# Editing a nanobody against Enhancer of rudimentary homolog

The target was Enhancer of rudimentary homolog: MSHTIVLVQPTKRPEGTTYADYESVNECMEGVCKMYEEHLKRMNLNSPSITYDINQLFDFIDDLADLSCLVYRADTQTYQPYNKDWTKEKIYVLLRRQAQQAGK

The starting nanobody, numbered sequentially rather than by an antibody scheme, was: QVQLQESGGGLVQAGGSLRLSCTTSGRISSNYIMSWFRQAPGEEREFVGAILLSGGRIDYADSVKGRFTISRDNAKNTFYLQMNSLKTEDTAVYYCAALERRGGDGPEFKAYWGQGTQVTVSS

A model of the two together, with the target as the first chain:
């Protein structure tokens, strides 16, 4: 379990920056997915459910002015920073695992 | 709703090859992951491989990597599993599945299944 903080800057304006923290990298990646899902809900108020493909989520992340993750390392007692590309790969691994579990 | 039908199963000697087809009907969209699963008697259903429709990224289970190849033909609404160097351990009912990413509090993916096709590999 690695405490993980995501920092999201939607536009060039730094005052719009938000953060959330999670008990693990996987929970953080779920949190990023949920953020996109809330974005879709706001755009699609007439739909009772939403569906999306993974590349739409990645395009949303790319369009953010910034996204970074800070992952706690127990061996150094510090947070290691990670960028958008790392985050997209971790989301892909998570979603692939979830898709495989849905097939069981 | 998407409907799926597998074909191409049968009896084959170890070391041989088979090509499975999954024909789809109804709406197919880029938000599906098209997948193959298999289930041997008395075993849990296991993942074989998948393709992300929107990006073409393909993933395989370690047990089949290098021997099985997934492909698709959009014009024919058909999704394929080419199985080479078959082993007796590959004997199973093979299922095609379409996996739809869902938002909200429900299941993360919803699966739509075909009826399955039997593959039997004899020694």
């Amino acid at each position: 379990m690695s405490h993980t903080i995501v920092l999201v800057q939607p536009t060039k304006r730094p005052e719009g920056t938000t953060y959330a923290d999670y008990e693990s990298v996987n929970e953080c990646m779920e949190g990023v997915c949920k953020m996109y899902e809330e974005h879709l809900k706001r755009m699609n108020l007439n739909s009772p459910s939403i569906t999306y493909d993974i590349n739409q989520l990645f395009d949303f992340i790319d369009d953010l002015a910034d996204l970074s993750c800070l992952v706690y390392r127990a061996d150094t007692q510090t947070y290691q920073p990670y960028n958008k590309d790392w985050t997209k790969e971790k989301i892909y691994v998570l979603l692939r695992r979830q898709a495989q579990q849905a097939g069981k | 709703q998407v409907q799926l039908q597998e074909s191409g199963g049968g009896l084959v000697q170890a070391g041989g090859s088979l090509r499975l087809s999954c024909t789809t009907s109804g709406r197919i969209s880029s938000n599906y992951i098209m997948s193959w699963f298999r289930q041997a008697p008395g075993e849990e259903r296991e993942f074989v491989g998948a393709i992300l429709l929107s990006g073409g990224r393909i993933d395989y289970a370690d047990s089949v990597k290098g021997r099985f190849t997934i492909s698709r033909d959009n014009a024919k609404n058909t999704f394929y599993l080419q199985m080479n160097s078959l082993k007796t351990e590959d004997t199973a009912v093979y299922y095609c599945a379409a996996l739809e990413r869902r938002g909200g509090d429900g299941p993360e993916f919803k699966a739509y299944w075909g009826q399955g096709t039997q593959v039997t590999v004899s020694s």

All structures and outcomes here were computed, with each verdict resting on a predicted interface score rather than an experiment.

## Leucine in place of Asp59

The first mutant put leucine in place of Asp59 in CDR2 and was predicted to be severely damaging. In the starting design, which remained the reference, the aspartate hydrogen-bonded to target Tyr92, formed a salt bridge with target Arg96 and lay against both. Leucine could supply neither polar interaction, which probably explains why the mutant could not be placed reliably on the target.

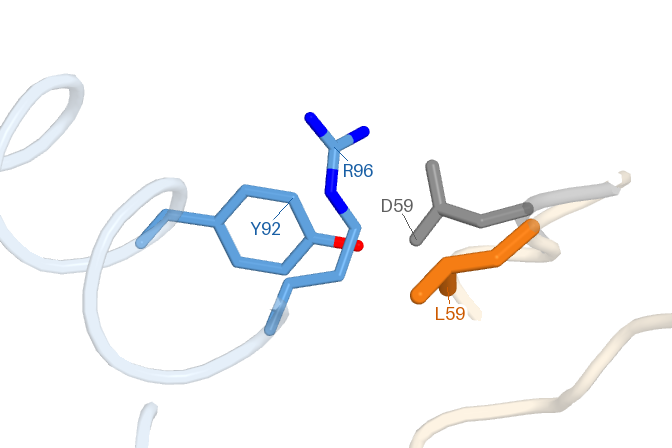
Leucine (orange) in place of Asp59 (gray), with target Tyr92 and Arg96 (blue) and the mutant overlaid on the reference pose. Each close-up shows one of several predicted models, with close polar atoms joined by dashes; some don't hold up in repeat predictions, and the text doesn't count them.

## Glycine in place of Glu108

Glycine in place of Glu108, in CDR3, was superior by the score. The glutamate had rested against target Gln98, but it also held a negative charge near target Glu30. Glycine only grazed Gln98, so relief of that repulsion seems to have outweighed the lost packing. This mutant became the reference.

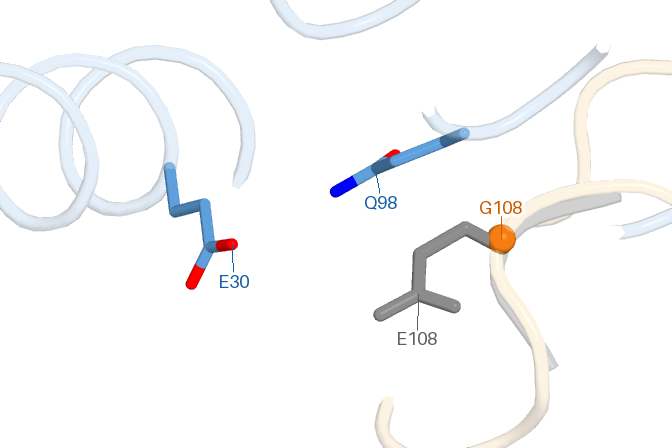
Glycine in place of Glu108, beside target Glu30 and Gln98.

## Phenylalanine in place of Leu99

Phenylalanine in place of Leu99 was predicted to destabilize the complex greatly. This CDR3 leucine had sat against Ala99 on a target helix, and the mutant gave no dependable binding mode. A rigid aromatic ring may have been too bulky so close to the helix.

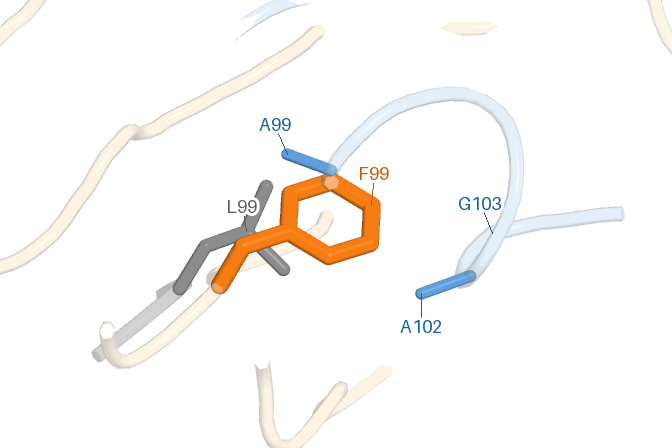
Phenylalanine in place of binder Leu99, with target Ala99, Ala102 and Gly103.

## Alanine in place of Glu100

With alanine in place of Glu100 in CDR3, the mutant was far inferior by the score. The glutamate had simply leaned on target Thr51, with no salt bridge to the target, yet without it the nanobody's position became uncertain. That modest contact did not explain so large an effect.

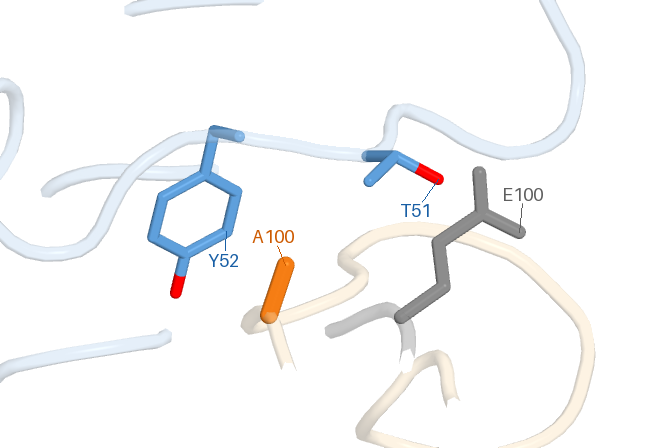
Alanine in place of Glu100, near target Thr51 and Tyr52.

## Glutamate in place of Asp59

Glutamate in place of Asp59 in CDR2 was predicted to be advantageous. In the Gly108 reference, the aspartate still hydrogen-bonded to target Tyr92 and touched both it and target Arg96, but no longer made the salt bridge. Glutamate kept those contacts and restored the bridge to Arg96, a plausible source of the gain in this background.

Elsewhere, binder Asn31 gained a hydrogen bond to the backbone of target Asp53, binder Leu99 reached target Ala102, and binder Arg101 paired with target Glu30, while framework Phe37 left target Gln100. These adjustments may also have contributed. Glu59 joined Gly108 in the reference.

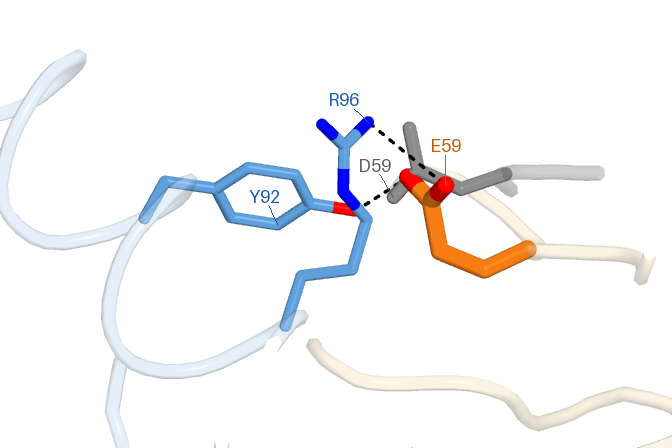
Glutamate in place of Asp59, with target Tyr92 and Arg96.

## Alanine in place of Ser54 and leucine in place of Phe109

Together, alanine in place of Ser54 in CDR2 and leucine in place of Phe109 in CDR3 were predicted to be strongly deleterious. The serine had hydrogen-bonded to target Asn55 through both backbone and side chain, whereas alanine made no consistent contact. The phenyl ring had covered target Leu95, Gln98 and Ala99, of which leucine reached only Gln98. The nanobody also shifted, and its Asn31 lost hold of target Thr51, Tyr52 and Asp53. Poorer coverage of the helix was a possible cause, but this mutant did not separate the two edits.

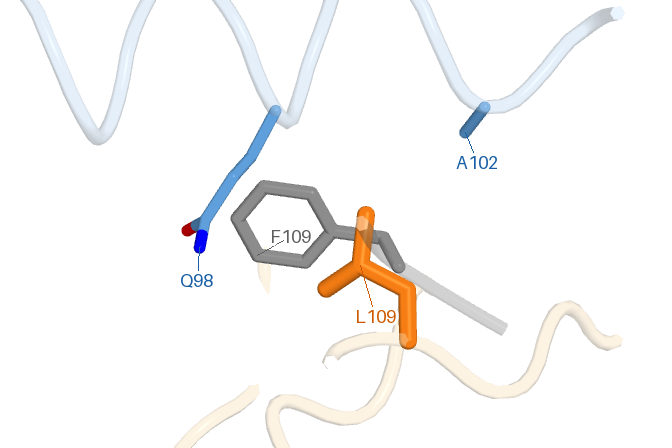
Leucine in place of Phe109, with target Gln98 and Ala102 and the reference binder overlaid on the new pose.

## Isoleucine in place of Arg57

The prediction for isoleucine in place of Arg57 was a major destabilization of the complex. From CDR2, the arginine had formed a salt bridge with target Glu89 and lain against target Tyr92. No convincing arrangement emerged for the mutant, presumably because a short, branched hydrocarbon offered neither the charge nor the reach.

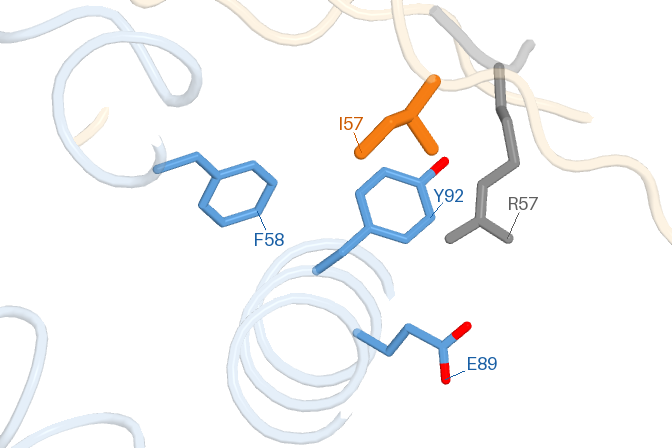
Isoleucine in place of Arg57, with target Phe58, Glu89 and Tyr92.

## Valine in place of Leu52 and methionine in place of Phe109

A mutant with valine in place of Leu52 in CDR2 and methionine in place of Phe109 in CDR3 was markedly inferior by the score. The leucine had packed against target Tyr92 and Arg96, and the phenylalanine against Leu95, Gln98 and Ala99 further along the target helix. The mutant's pose was too uncertain to interpret. Shortening one side chain and exchanging a flat ring for a flexible chain may have loosened this packing, though either edit could have been responsible.

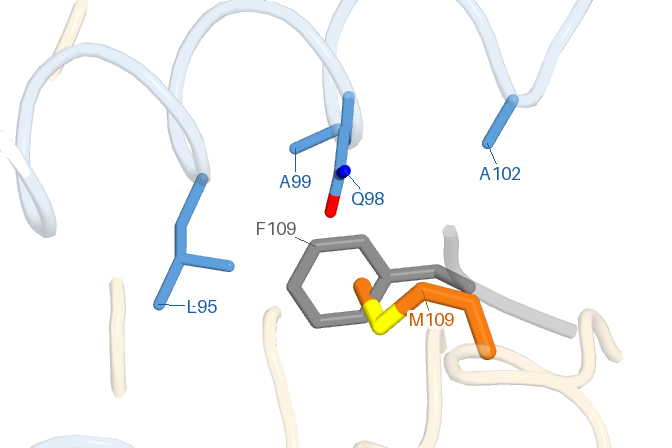
Methionine in place of Phe109, overlaid on the reference pose, with target Leu95, Gln98, Ala99 and Ala102.

## Isoleucine in place of Ser30 and serine in place of Arg101

Isoleucine in place of Ser30 in CDR1, combined with serine in place of Arg101 in CDR3, was predicted to be very damaging. Ser30 had hydrogen-bonded to target Asp53. Arg101 had formed salt bridges with target Glu30 and Glu37, hydrogen-bonded to target Gln98, and held target Tyr52 by packing and hydrogen bonds, including one between backbones. The mutant had no trustworthy pose. Losing a large, well-connected side chain could have been costly, as could losing the hydroxyl beside Asp53.

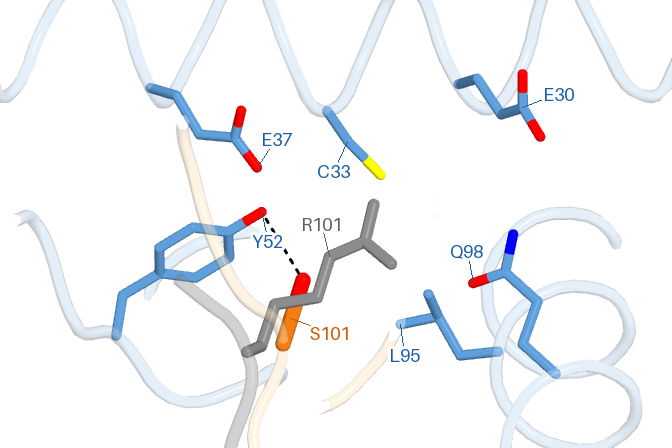
Serine in place of Arg101, with target residues including Glu30, Glu37, Tyr52 and Gln98.

## Valine in place of Leu53

Valine in place of Leu53 in CDR2 was predicted to be neutral. Leucine had touched a hydrophobic patch of target Ile54, Phe58 and Tyr92, and valine kept all but Phe58. Hydrogen bonds also disappeared between the side chain of binder Ser54 and target Asn55, and between the backbones of binder Arg101 and target Tyr52. The remaining packing apparently sufficed, but the reference kept leucine.

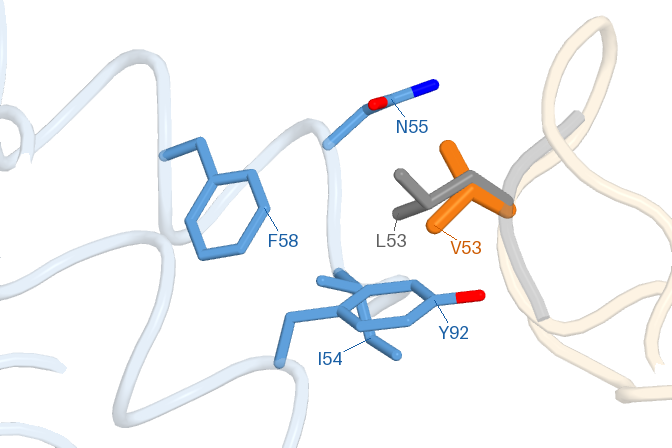
Valine in place of Leu53, with target Ile54, Asn55, Phe58 and Tyr92.

## Asparagine in place of Ser30

In CDR1, asparagine in place of Ser30 was predicted to be tolerated, with no real change. The hydrogen bond to target Asp53 gave way to simple packing, and binder Arg101 lost its salt bridge with target Glu30. Neither interaction therefore seemed essential. The edit was not carried forward.

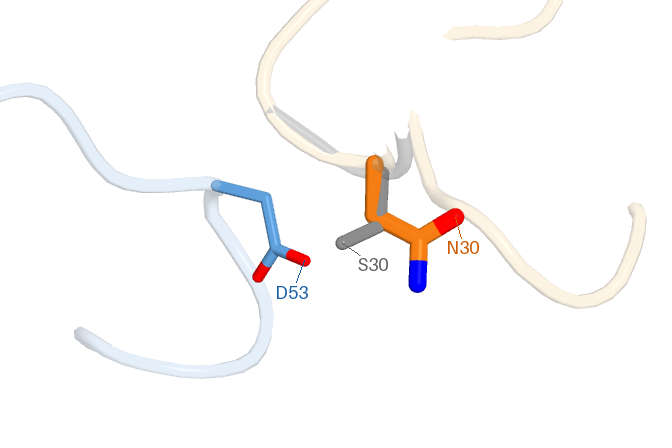
Asparagine in place of Ser30, beside target Asp53.

## Lysine in place of Asn31 and alanine in place of Ser54

Lysine in place of Asn31 in CDR1 and alanine in place of Ser54 in CDR2 were jointly predicted to stabilize the complex. The asparagine had touched target Tyr52 and hydrogen-bonded to target Thr51 and the backbone of target Asp53. Lysine instead lay against Asp53, where its positive charge may have been welcome, although no salt bridge appeared. Alanine kept only the backbone hydrogen bond to target Asn55.

Binder Ile33 and Arg101 both gained packing against target Ile54. Meanwhile binder Leu99 left target Ala102, Arg101 lost its bridge to target Glu37, and binder Gly108 lost a backbone hydrogen bond to target Gln98. Neither edit could be credited alone, and both entered the reference. Since Ala54 was acceptable here, Leu109 became the likelier culprit in the earlier pairing.

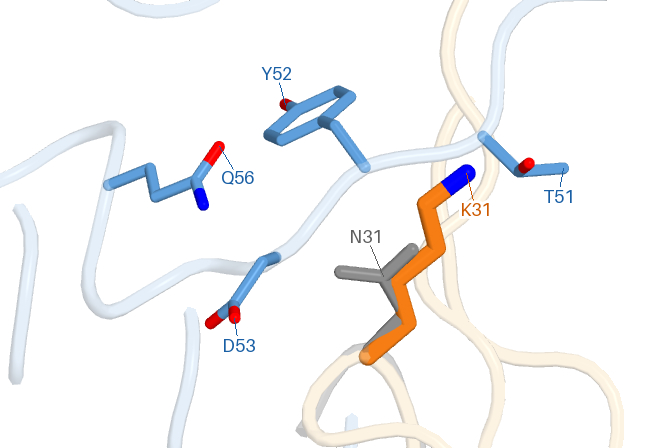
Lysine in place of Asn31, with target Thr51, Tyr52, Asp53 and Gln56.

## Tyrosine in place of both Ile33 and Phe109

Tyrosine in place of both Ile33 in CDR1 and Phe109 in CDR3 was predicted to be highly deleterious. Both original residues had packed against target Ile54. Tyr33 instead hydrogen-bonded to its backbone, while Tyr109 bonded to the backbone of target Leu95 and kept packing only against target Gln98 and Ala99. CDR2 suffered too: Leu53 left target Phe58, Ala54 lost its bond to target Asn55, and Glu59 stopped packing against target Tyr92. The new hydrogen bonds seemed a poor exchange for hydrophobic fit, though each tyrosine's share was unresolved.

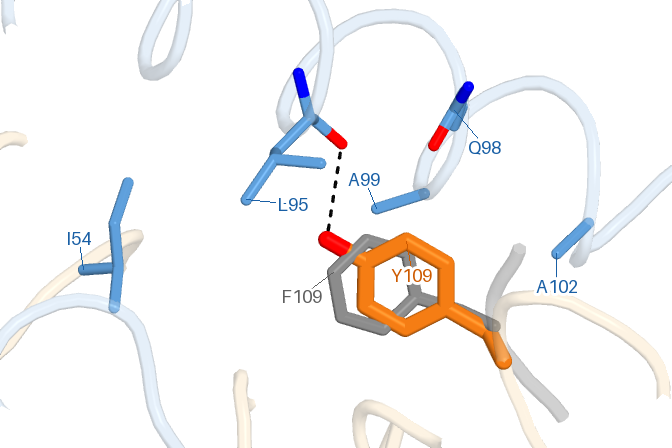
Tyrosine in place of Phe109, with target Ile54, Leu95, Gln98, Ala99 and Ala102.

## Aspartate in place of Glu59

Aspartate in place of Glu59, a return to the original CDR2 residue, was neither superior nor inferior by the score. It made the same contacts with target Tyr92 and Arg96, salt bridge included, and binder Leu52 gained contact with target Leu95. This suggested that an engaged carboxylate mattered more than side-chain length. The reference retained glutamate.

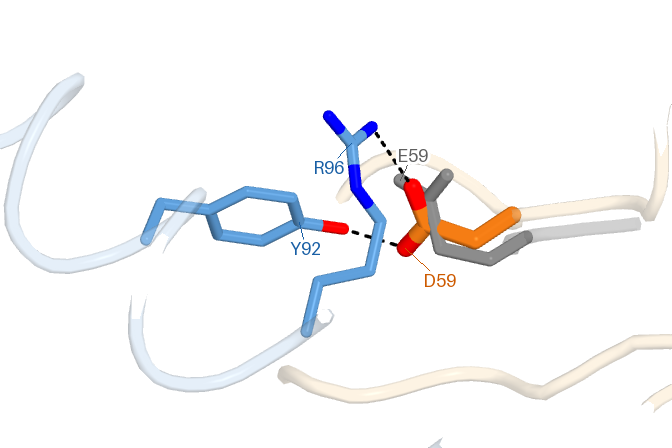
Aspartate in place of Glu59, with target Tyr92 and Arg96.

## Isoleucine in place of Leu53 and alanine in place of Arg102

Pairing isoleucine in place of Leu53 in CDR2 with alanine in place of Arg102 in CDR3 gave a mutant far inferior by the score. Isoleucine kept target Ile54 and Tyr92 but lost target Asn55 and Phe58. The arginine had rested on target Thr51, whereas alanine merely brushed target Glu37, Ile50 and Thr51. Binder Ile33 and Arg101 both came away from target Ile54, although Arg101 regained its bridge to Glu37. Because the similarly branched valine had been tolerated at position 53, suspicion fell more on Ala102, but that edit was not tested alone.

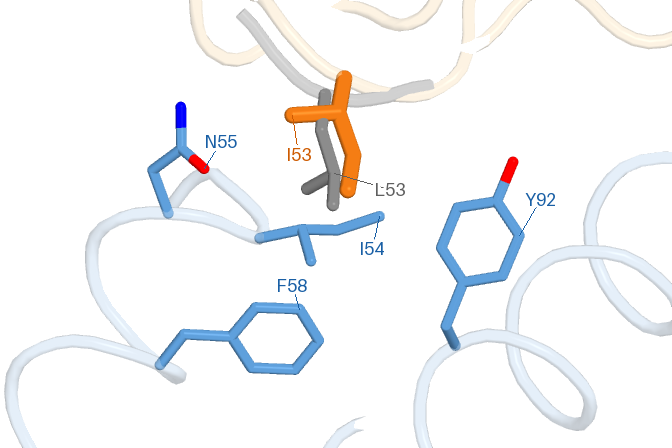
Isoleucine in place of Leu53, with target Ile54, Asn55, Phe58 and Tyr92.

## Tyrosine in place of Arg101

Tyrosine in place of Arg101 in CDR3 was predicted to be neutral. It preserved the backbone pairing with target Tyr52 and the packing against target Tyr52 and Ile54. It gave up the arginine's side-chain hydrogen bonds to target Tyr52 and Gln98 but reached target Leu95, and framework Phe37 picked up target Ala102. Bulk and backbone position thus appeared more important here than charge. The reference kept arginine.

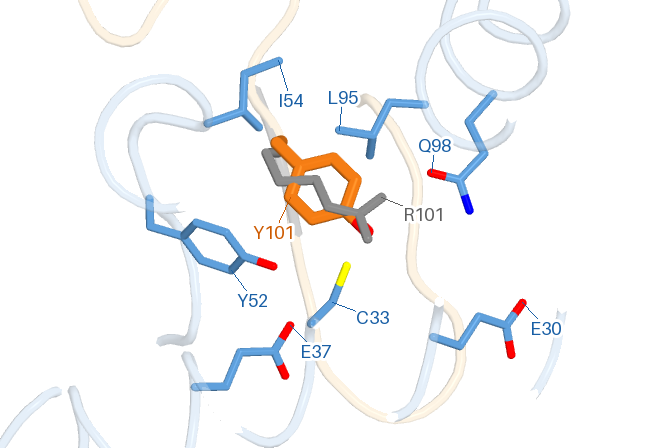
Tyrosine in place of Arg101, with target residues including Tyr52, Ile54, Leu95 and Gln98.

## The design with Lys31, Ala54, Glu59 and Gly108

The best design carried lysine in place of Asn31, alanine in place of Ser54, glutamate in place of Asp59 and glycine in place of Glu108. It was far superior to the start by the score, and its interface was predicted with confidence.

Its sequence was: QVQLQESGGGLVQAGGSLRLSCTTSGRISSKYIMSWFRQAPGEEREFVGAILLAGGRIEYADSVKGRFTISRDNAKNTFYLQMNSLKTEDTAVYYCAALERRGGDGPGFKAYWGQGTQVTVSS

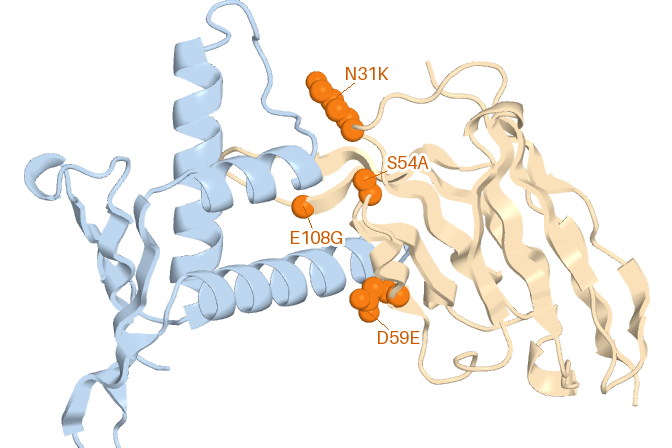
The final complex, with the target pale blue, the binder pale orange and the side chains that differ from the start as orange spheres.

## What the predictions favored

In CDR2, the predictions favored charges that complemented the target helix: arginine at 57 for target Glu89, and either acidic residue at 59 for target Tyr92 and Arg96. They also favored removing the acid at binder position 108, near target Glu30.

Between the polar contacts, they favored hydrophobic packing by binder Ile33, Leu52, Leu53, Leu99 and Phe109 across target Ile54, Phe58, Tyr92, Leu95 and Ala99, with valine acceptable at 53. Every mutant that replaced Phe109 fared much worse, although each carried a second edit. Along the target loop from Ile50 to Asp53, the preferred binder kept Glu100, a large residue such as arginine or tyrosine at 101, and probably Arg102. It accepted serine or asparagine at 30 and benefited from Lys31 together with Ala54.

The changes to avoid, on these predictions, were aliphatic replacements for the charges at 57 and 59, an aromatic ring at 99, truncation at 100, and tyrosines together at 33 and 109, which traded hydrophobic packing for hydrogen bonds.